# Shaping a helical minibinder against GreA

This site on the bacterial transcription elongation factor GreA poses a mixed chemical problem. Its strands present hydrophobic side chains, bordered by lysines on one side and by an acidic loop bearing a phenylalanine on another. A binder has to cover the nonpolar surface while leaving the charged groups paired or solvated.

Target sequence: MSEKNYMTKEKYRELEENLKKMQTKGRREIAQKIGDARSHGDLSENADYDAAKEEQGLFEMKIAKLSQLLSNAEIIDPSDFPDDKVYILSYVKVLNKKVNKEMTFQLVSAAEADFEKNKISVNSPLGRALMGKAIGDEAEMVAPAGTIKYEILDITKP

Starting binder: SPEKLAEALKQYFPNPEELEKLYKKAKKGKFDPKAFKKLLREFRKSPKYREYGFEVILLLQEMFVDLGIPEKTADEVIDTLKNQ

Structure prediction before any mutation:
Amino acid sequence: MSEKNYMTKEKYRELEENLKKMQTKGRREIAQKIGDARSHGDLSENADYDAAKEEQGLFEMKIAKLSQLLSNAEIIDPSDFPDDKVYILSYVKVLNKKVNKEMTFQLVSAAEADFEKNKISVNSPLGRALMGKAIGDEAEMVAPAGTIKYEILDITKP
Amino acid sequence: SPEKLAEALKQYFPNPEELEKLYKKAKKGKFDPKAFKKLLREFRKSPKYREYGFEVILLLQEMFVDLGIPEKTADEVIDTLKNQ
């Protein structure tokens, strides 16, 4: 079951409020744009109306996506975790001693994994190697052709 | 070994034959940083970039060290993957 979206209660409330605003204020604003496009004159109005309808379609897709994200949400409380071990939503700093390079990232569900945001999936080779480890532990990312070793330098709760 | 690291990298790249070509040149002392940067830009466009960027960075870092690539040169090439 890889579709759970783990988040804090605070993040859930933030997203829920955003969805509510999109479903009420956001929909009203889109409806107004469509109405304004209809009241415009003649031939160029078709292009304005078509653009407003396209915007409506994209907006409704955003609502559906956010609604699905929330429907699959599993709220966790990081205060329930030991401070000294890696869990879901942890921020982890690691050191690869072979190349003397540090990296910091957050462990998240697969649906939220995003290298540009420094978020790795708990199901990735790197994420799996880190789960349950403590500061000072050595973790090994196993790749088909070998292993990469790194030391956990720091663990921070969200 | 750098051979095993290069093989592991192929699974992430849309153009694994180009990776192999550049690896063989680097192994012979003919490391081509411009061509590697181009290869990495193609990876950034691929569907695997957002999910596996960290794994690729880790594999590249170790492969370049094993090939004897100077740290400054390796870092400059690998920085292509970072969102700036």

All structures and binding outcomes here were computed with a model, and none was measured.

The binder had 84 residues, so every higher residue number below belongs to the target. Its fourth helix lay across the site, with further contacts from helices 1 and 5. Each variant was made from, and compared with, the best design so far, called the template.

## 1. L59V and Q61K

On binder helix 4, L59 rested against target I148, and Q61 against V99 and K101. With both replaced, the modelled interface deteriorated sharply, and no reliable pose emerged. Lysine may have been repelled by K101, or valine may have been too short to reach I148.

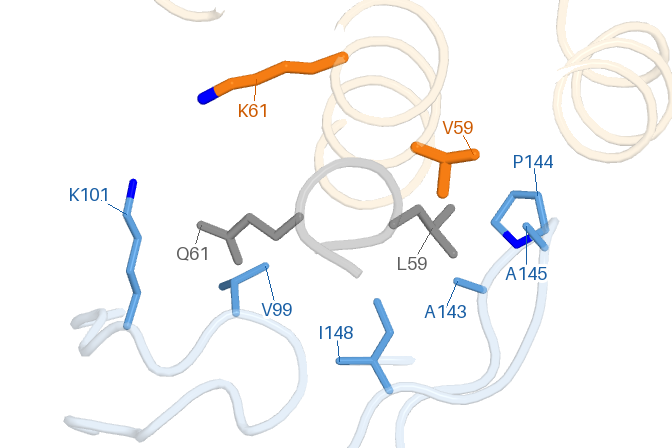
L59V and Q61K near target V99, K101 and I148, with old side chains gray, new ones orange and target residues blue. Here and below, any dashes link polar atoms that lie close in one sampled model; the text follows the consensus of the predictions, so the two can differ.

## 2. G53V, F54W and E62M

Binder G53 grazed target F115, while F54 sat among M103, F105, F115, N118 and I120. E62 hydrogen-bonded to N96, paired with K98 and touched I148. These replacements were expected to hurt. The binder could not be placed with confidence, so crowding by the larger residues and loss of the salt bridge remained only possible explanations.

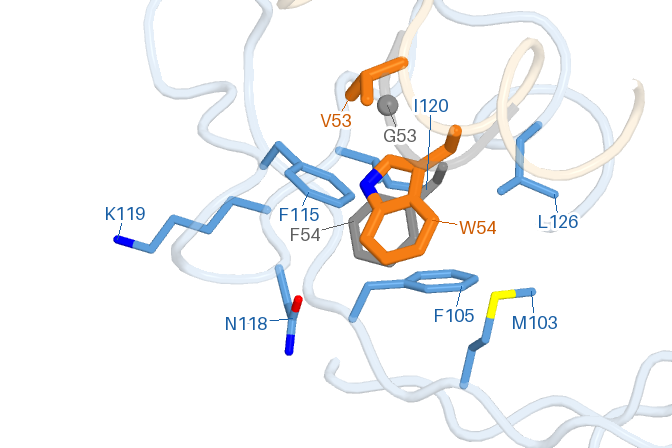
F54W and G53V among target M103, F105, F115 and I120.

## 3. L5W and L59W

Binder L5, on helix 1, had no persistent target contact, and L59 touched I148. The two tryptophans left the modelled interface about as good as before, and neither was kept. W5 reached A145, G146 and I148, and W59 met A143. Losses elsewhere, including the hydrogen bond from E55 to target S124, may have offset these gains.

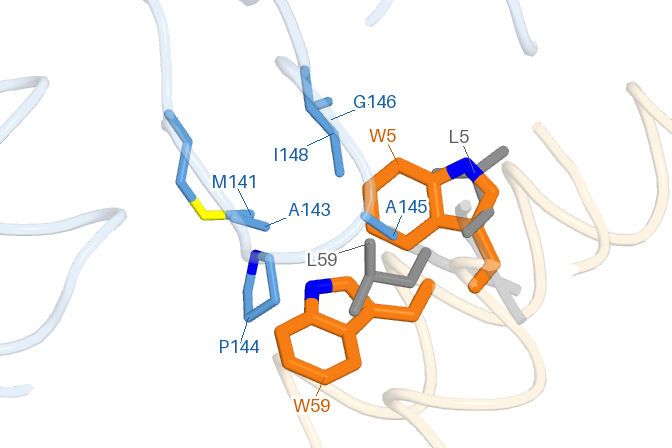
L5W and L59W beside target A143, A145, G146 and I148.

## 4. F54Q

The ring of binder F54 occupied the largely hydrophobic patch around target M103, F105 and I120. The modelled interface deteriorated with glutamine there. Q54 retained F105, F115 and I120 but lost M103 and N118, and new hydrogen bonds elsewhere did not compensate. A polar amide probably covered this patch less well than a phenyl ring.

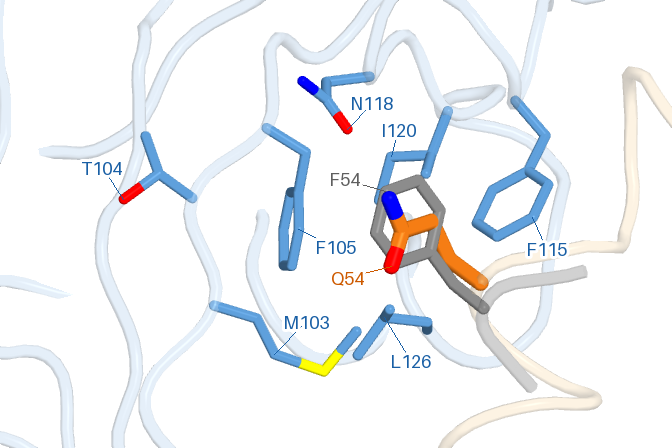
F54Q among target M103, F105, F115, N118 and I120.

## 5. I57Q

Binder I57, on helix 4, leaned on target F115. The modelled interface improved, and this variant became the template. Q57 only brushed M103 and F115, but binder Y49 gained a hydrogen bond to E116, Y52 met P125, and L81 met F115, while R50 lost its salt bridge to E116. Removing the branched side chain may have let the neighbours settle more favorably.

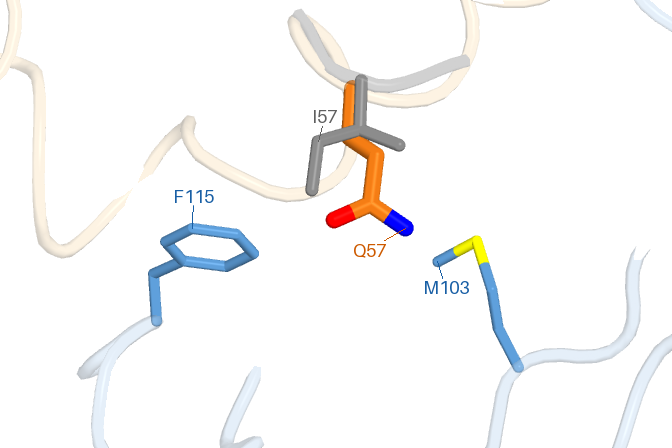
I57Q beside target M103 and F115.

## 6. E55Y and D66Q

Binder E55 hydrogen-bonded to target S124 and the L126 backbone while touching P125 and M141, and D66 paired with K98. Replacing both acids was expected to hurt. Y55 kept only M141, Q66 had no lasting partner, and binder L59 lost its packing. The missing polar interactions were a plausible cause, although the two positions could not be separated.

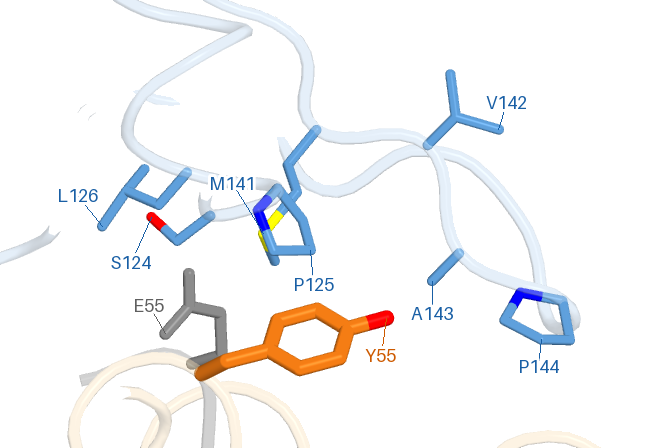
E55Y near target S124, P125, L126 and M141.

## 7. L81F and K82I

Near the binder's C-terminus, L81 and K82 both contacted target F115, and K82 also hydrogen-bonded to its backbone and to N118. The modelled interface deteriorated. F81 still met F115, but I82 hardly reached it, and the bond from binder Y49 to E116 disappeared. Isoleucine's inability to form side-chain hydrogen bonds may have contributed, as may the bulk of F81.

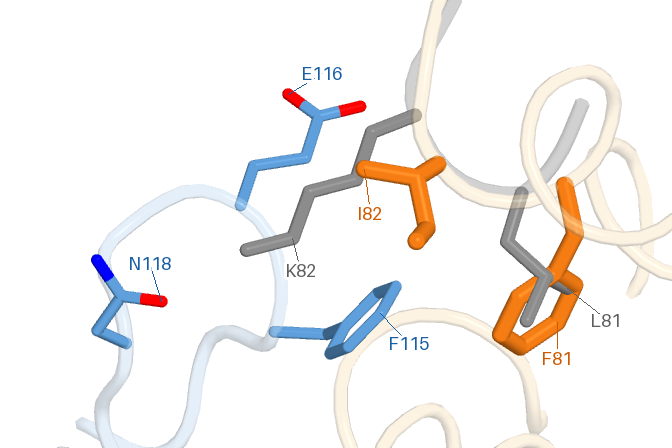
K82I and L81F beside target F115, E116 and N118.

## 8. F54Y, Q61Y and E62A

Binder F54 filled the hydrophobic patch, Q61 lay against target V99 and K101, and E62 engaged N96, K98 and I148. Together the replacements were expected to hurt. Both tyrosines largely preserved the packing, and Y54 added a hydrogen bond to N118. A62 touched K98 but lost the salt bridge and the bond to N96, which may have outweighed that addition.

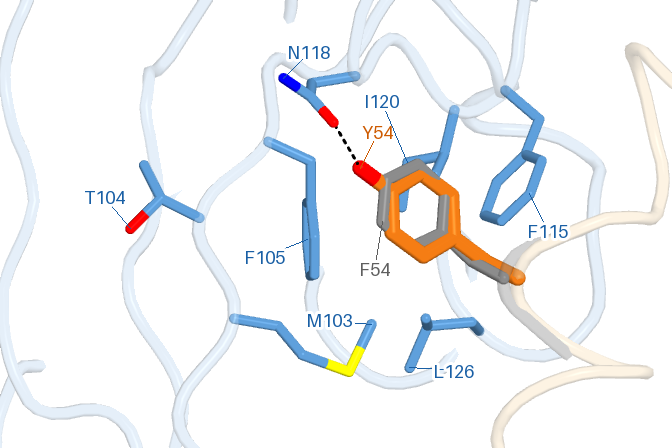
F54Y among target M103, F105, F115, N118 and I120.

## 9. P2A and R50K

Binder P2 had no regular target partner, while R50 made backbone hydrogen bonds to D114 and F115 and a salt bridge to D114. The pair was predicted to make little difference, and the template stayed. K50 lost the salt bridge but kept the backbone bonds, suggesting that the bridge was dispensable.

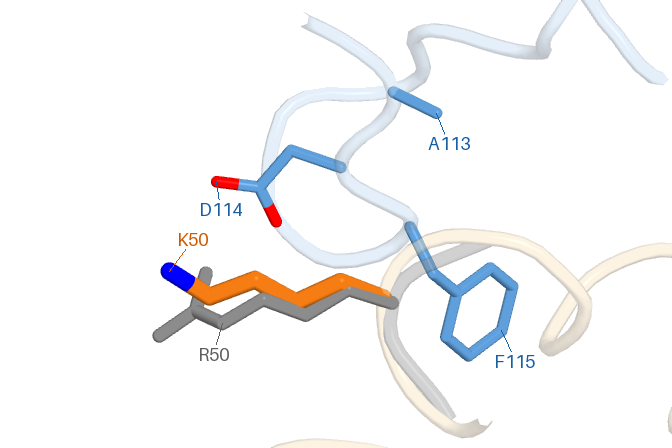
R50K beside target A113, D114 and F115.

## 10. Y49H, E55D and L81M

Binder Y49 touched target F115 and hydrogen-bonded to E116, E55 bonded to S124 and the L126 backbone, and L81 rested on F115. The modelled interface improved, and all three replacements entered the template.

H49 and M81 preserved the packing, though H49 made no hydrogen bond to E116. D55 kept the L126 backbone bond but released S124, and binder E51 gained a bond to S121. The shorter acid may have allowed a better seating of the helix, but no single replacement could be credited.

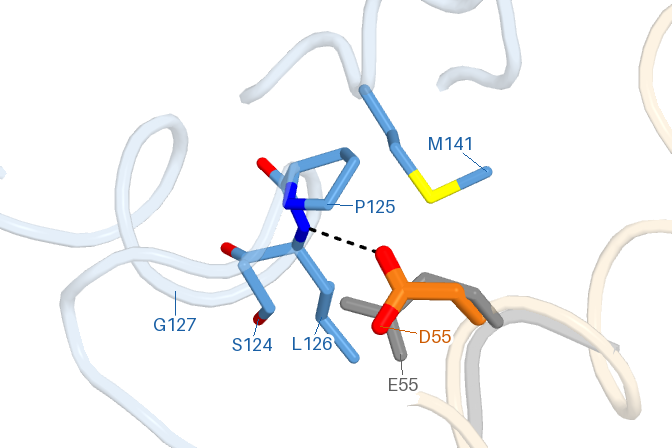
E55D near target S124, P125, L126 and M141.

## 11. R50K and L58G

Binder R50 held target D114 and F115, while L58, midway along helix 4, contacted M103, L126 and I148. This pair was expected to help and was carried forward. K50 again kept the backbone bonds without the salt bridge, and G58 merely skimmed I148 and Y150.

The contacts did not explain the gain, and glycine usually costs both packing and helix stability. The neutral result of variant 9 hinted at a role for L58G, but it was not tested alone.

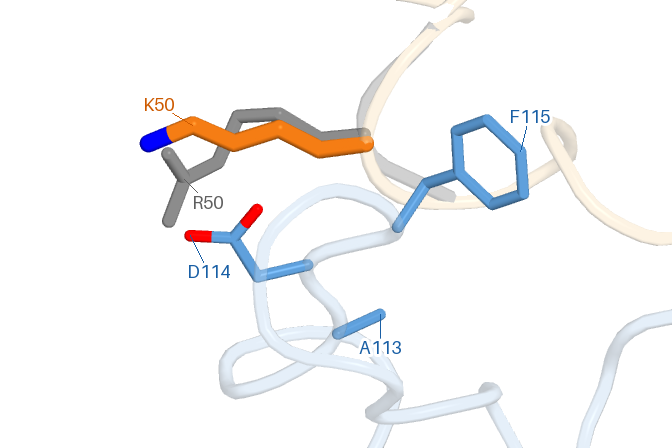
R50K next to target A113, D114 and F115.

## 12. K82Y

Binder K82, in the terminal loop, lay against target F115 and E116 and hydrogen-bonded to N118. Tyrosine was expected neither to help nor to hurt, and was not adopted. Y82 contacted only F115, suggesting that the bond to N118 was not essential in this template.

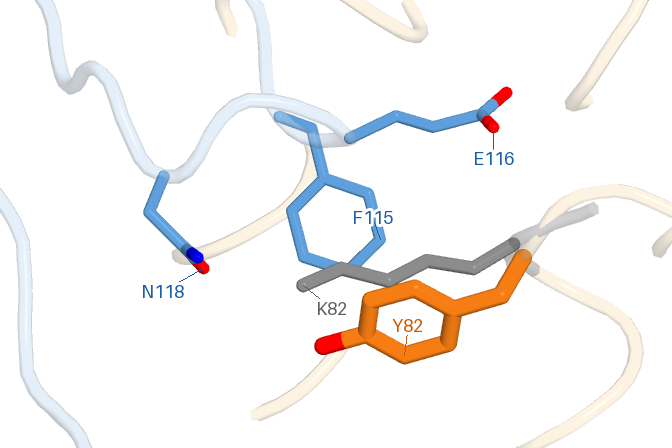
K82Y beside target F115, E116 and N118.

## 13. Y52F

Binder Y52 covered target S124 and P125. The modelled interface held steady without the hydroxyl, and the template was retained. F52 made the same contacts, so the ring probably supplied the packing.

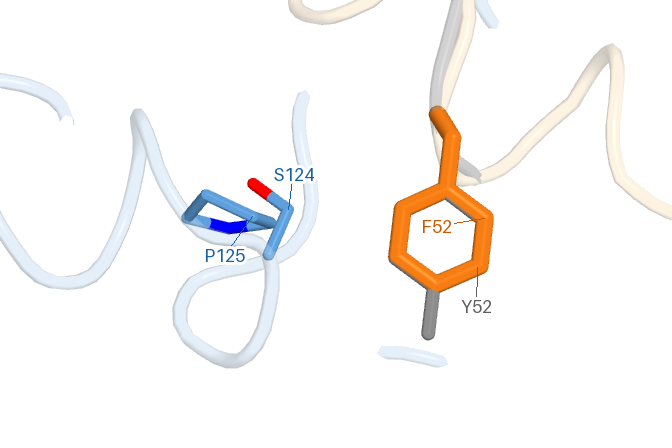
Y52F against target S124 and P125.

## 14. D75A

On binder helix 5, D75 formed a salt bridge with target K101. Alanine had little predicted effect and was not kept. The bridge vanished, as did the contact between binder Q61 and K101. Binder E71, which also paired with K101 in the template, may have been sufficient.

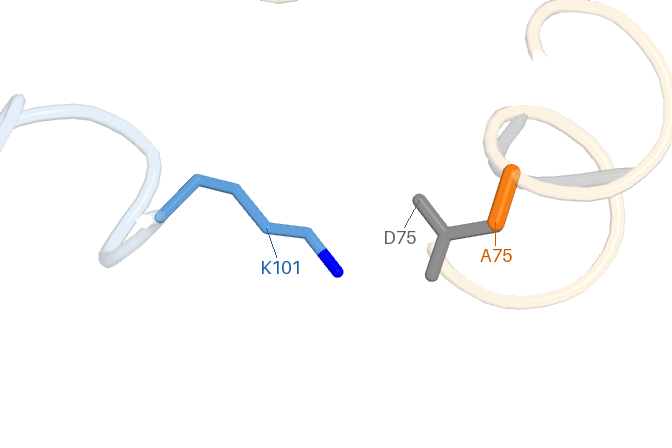
D75A near target K101.

## 15. H49N, Q61K and D66K

Binder H49 touched target F115 and E116, Q61 met V99 and K101, and D66 paired with K98. The modelled interface deteriorated severely, leaving no trustworthy pose. Placing lysines opposite K98 and K101 probably caused repulsion. Variant 1 shared Q61K and a similarly large decline, though neither isolated that replacement.

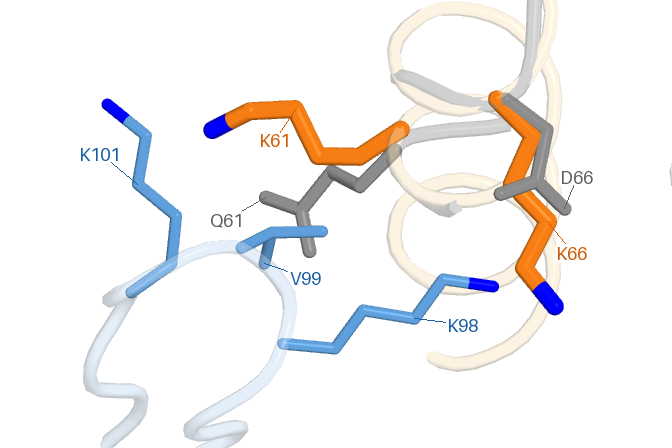
Q61K and D66K laid onto the template's pose, near target K98, V99 and K101.

## 16. H49A and K50R

Binder H49 rested on target F115 and E116, and K50 bonded to the D114 and F115 backbone. The prediction was essentially unchanged, so the template stood. A49 scarcely reached F115, while R50 regained the D114 salt bridge. The effects may have cancelled, or both may have been small.

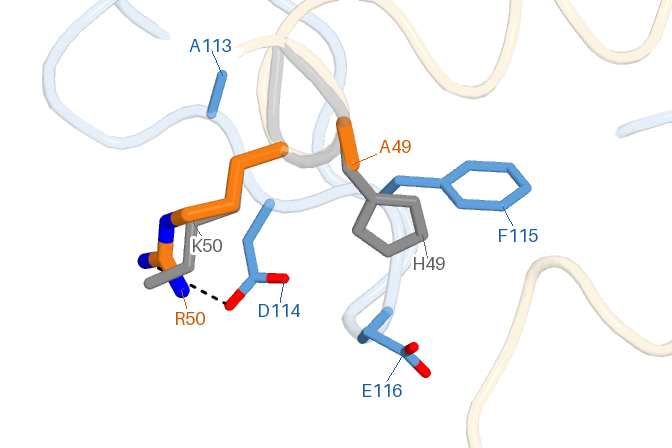
K50R and H49A beside target D114, F115 and E116.

## 17. Q57W and N83H

Binder Q57 touched target F115, and N83 contacted E116, bonding to it through the binder's backbone. The modelled interface was no better or worse, and neither replacement was kept. W57 additionally reached M103, and H83 added a hydrogen bond to E116. These extra contacts apparently offered little net benefit.

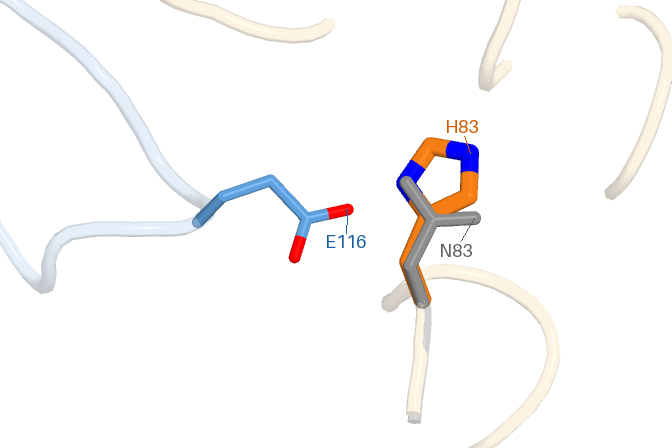
N83H beside target E116.

## 18. L59I and K82S

Binder L59 lay against target M141 and I148, while K82 engaged F115, E116 and N118. The pair was expected to be roughly neutral and was not adopted. I59 preserved the hydrophobic contacts, whereas S82 only grazed F115 and E116. As in variant 12, the lysine seemed dispensable.

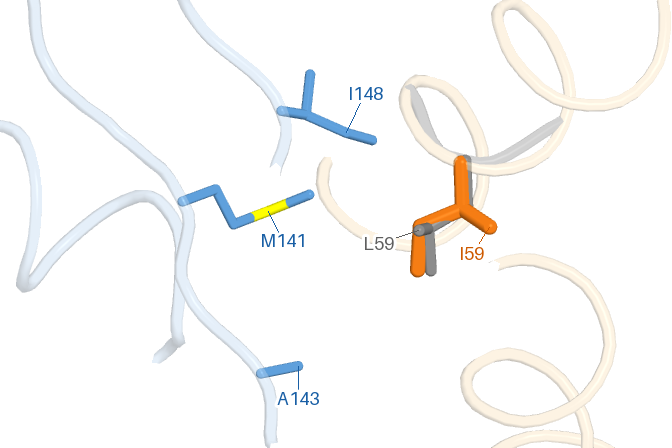
L59I near target M141, A143 and I148.

## The resulting design

The best design was variant 11, carrying Y49H, R50K, E55D, I57Q, L58G and L81M. Its modelled interface was confidently predicted and greatly improved over the start.

Final binder: SPEKLAEALKQYFPNPEELEKLYKKAKKGKFDPKAFKKLLREFRKSPKHKEYGFDVQGLLQEMFVDLGIPEKTADEVIDTMKNQ

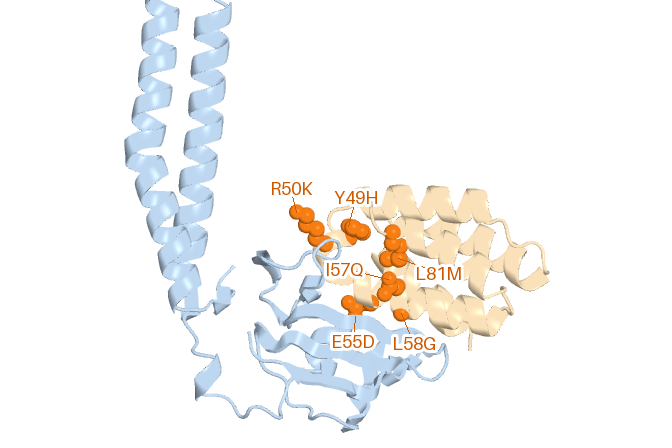
The final complex, with the target pale blue, the binder pale orange and side chains that differ from the start as orange spheres.

## What this target wants from a binder

The predictions favored an interface carried by binder helix 4. Phenylalanine at 54 suited the patch formed by target M103, F105, F115 and I120, and an aliphatic residue at 59, leucine or isoleucine, suited M141 and I148. The favored designs kept an acid at 55 to bond with the L126 backbone, acids at 62 and 66 facing K98, and neutral glutamine at 61 beside K101. Apart from position 54, these preferences rested on combined replacements.

More bulk was not reliably better. Glutamine was favored over isoleucine at binder position 57, and the best design had glycine at 58. Position 50 held the acidic loop through its backbone with either lysine or arginine, while 49, 52, 75, 82 and 83 tolerated some change.

The predictions argued against a polar amide at 54 and against combinations that removed the acids at 55, 62 or 66. They argued most strongly against combinations that placed lysine opposite target K98 and K101.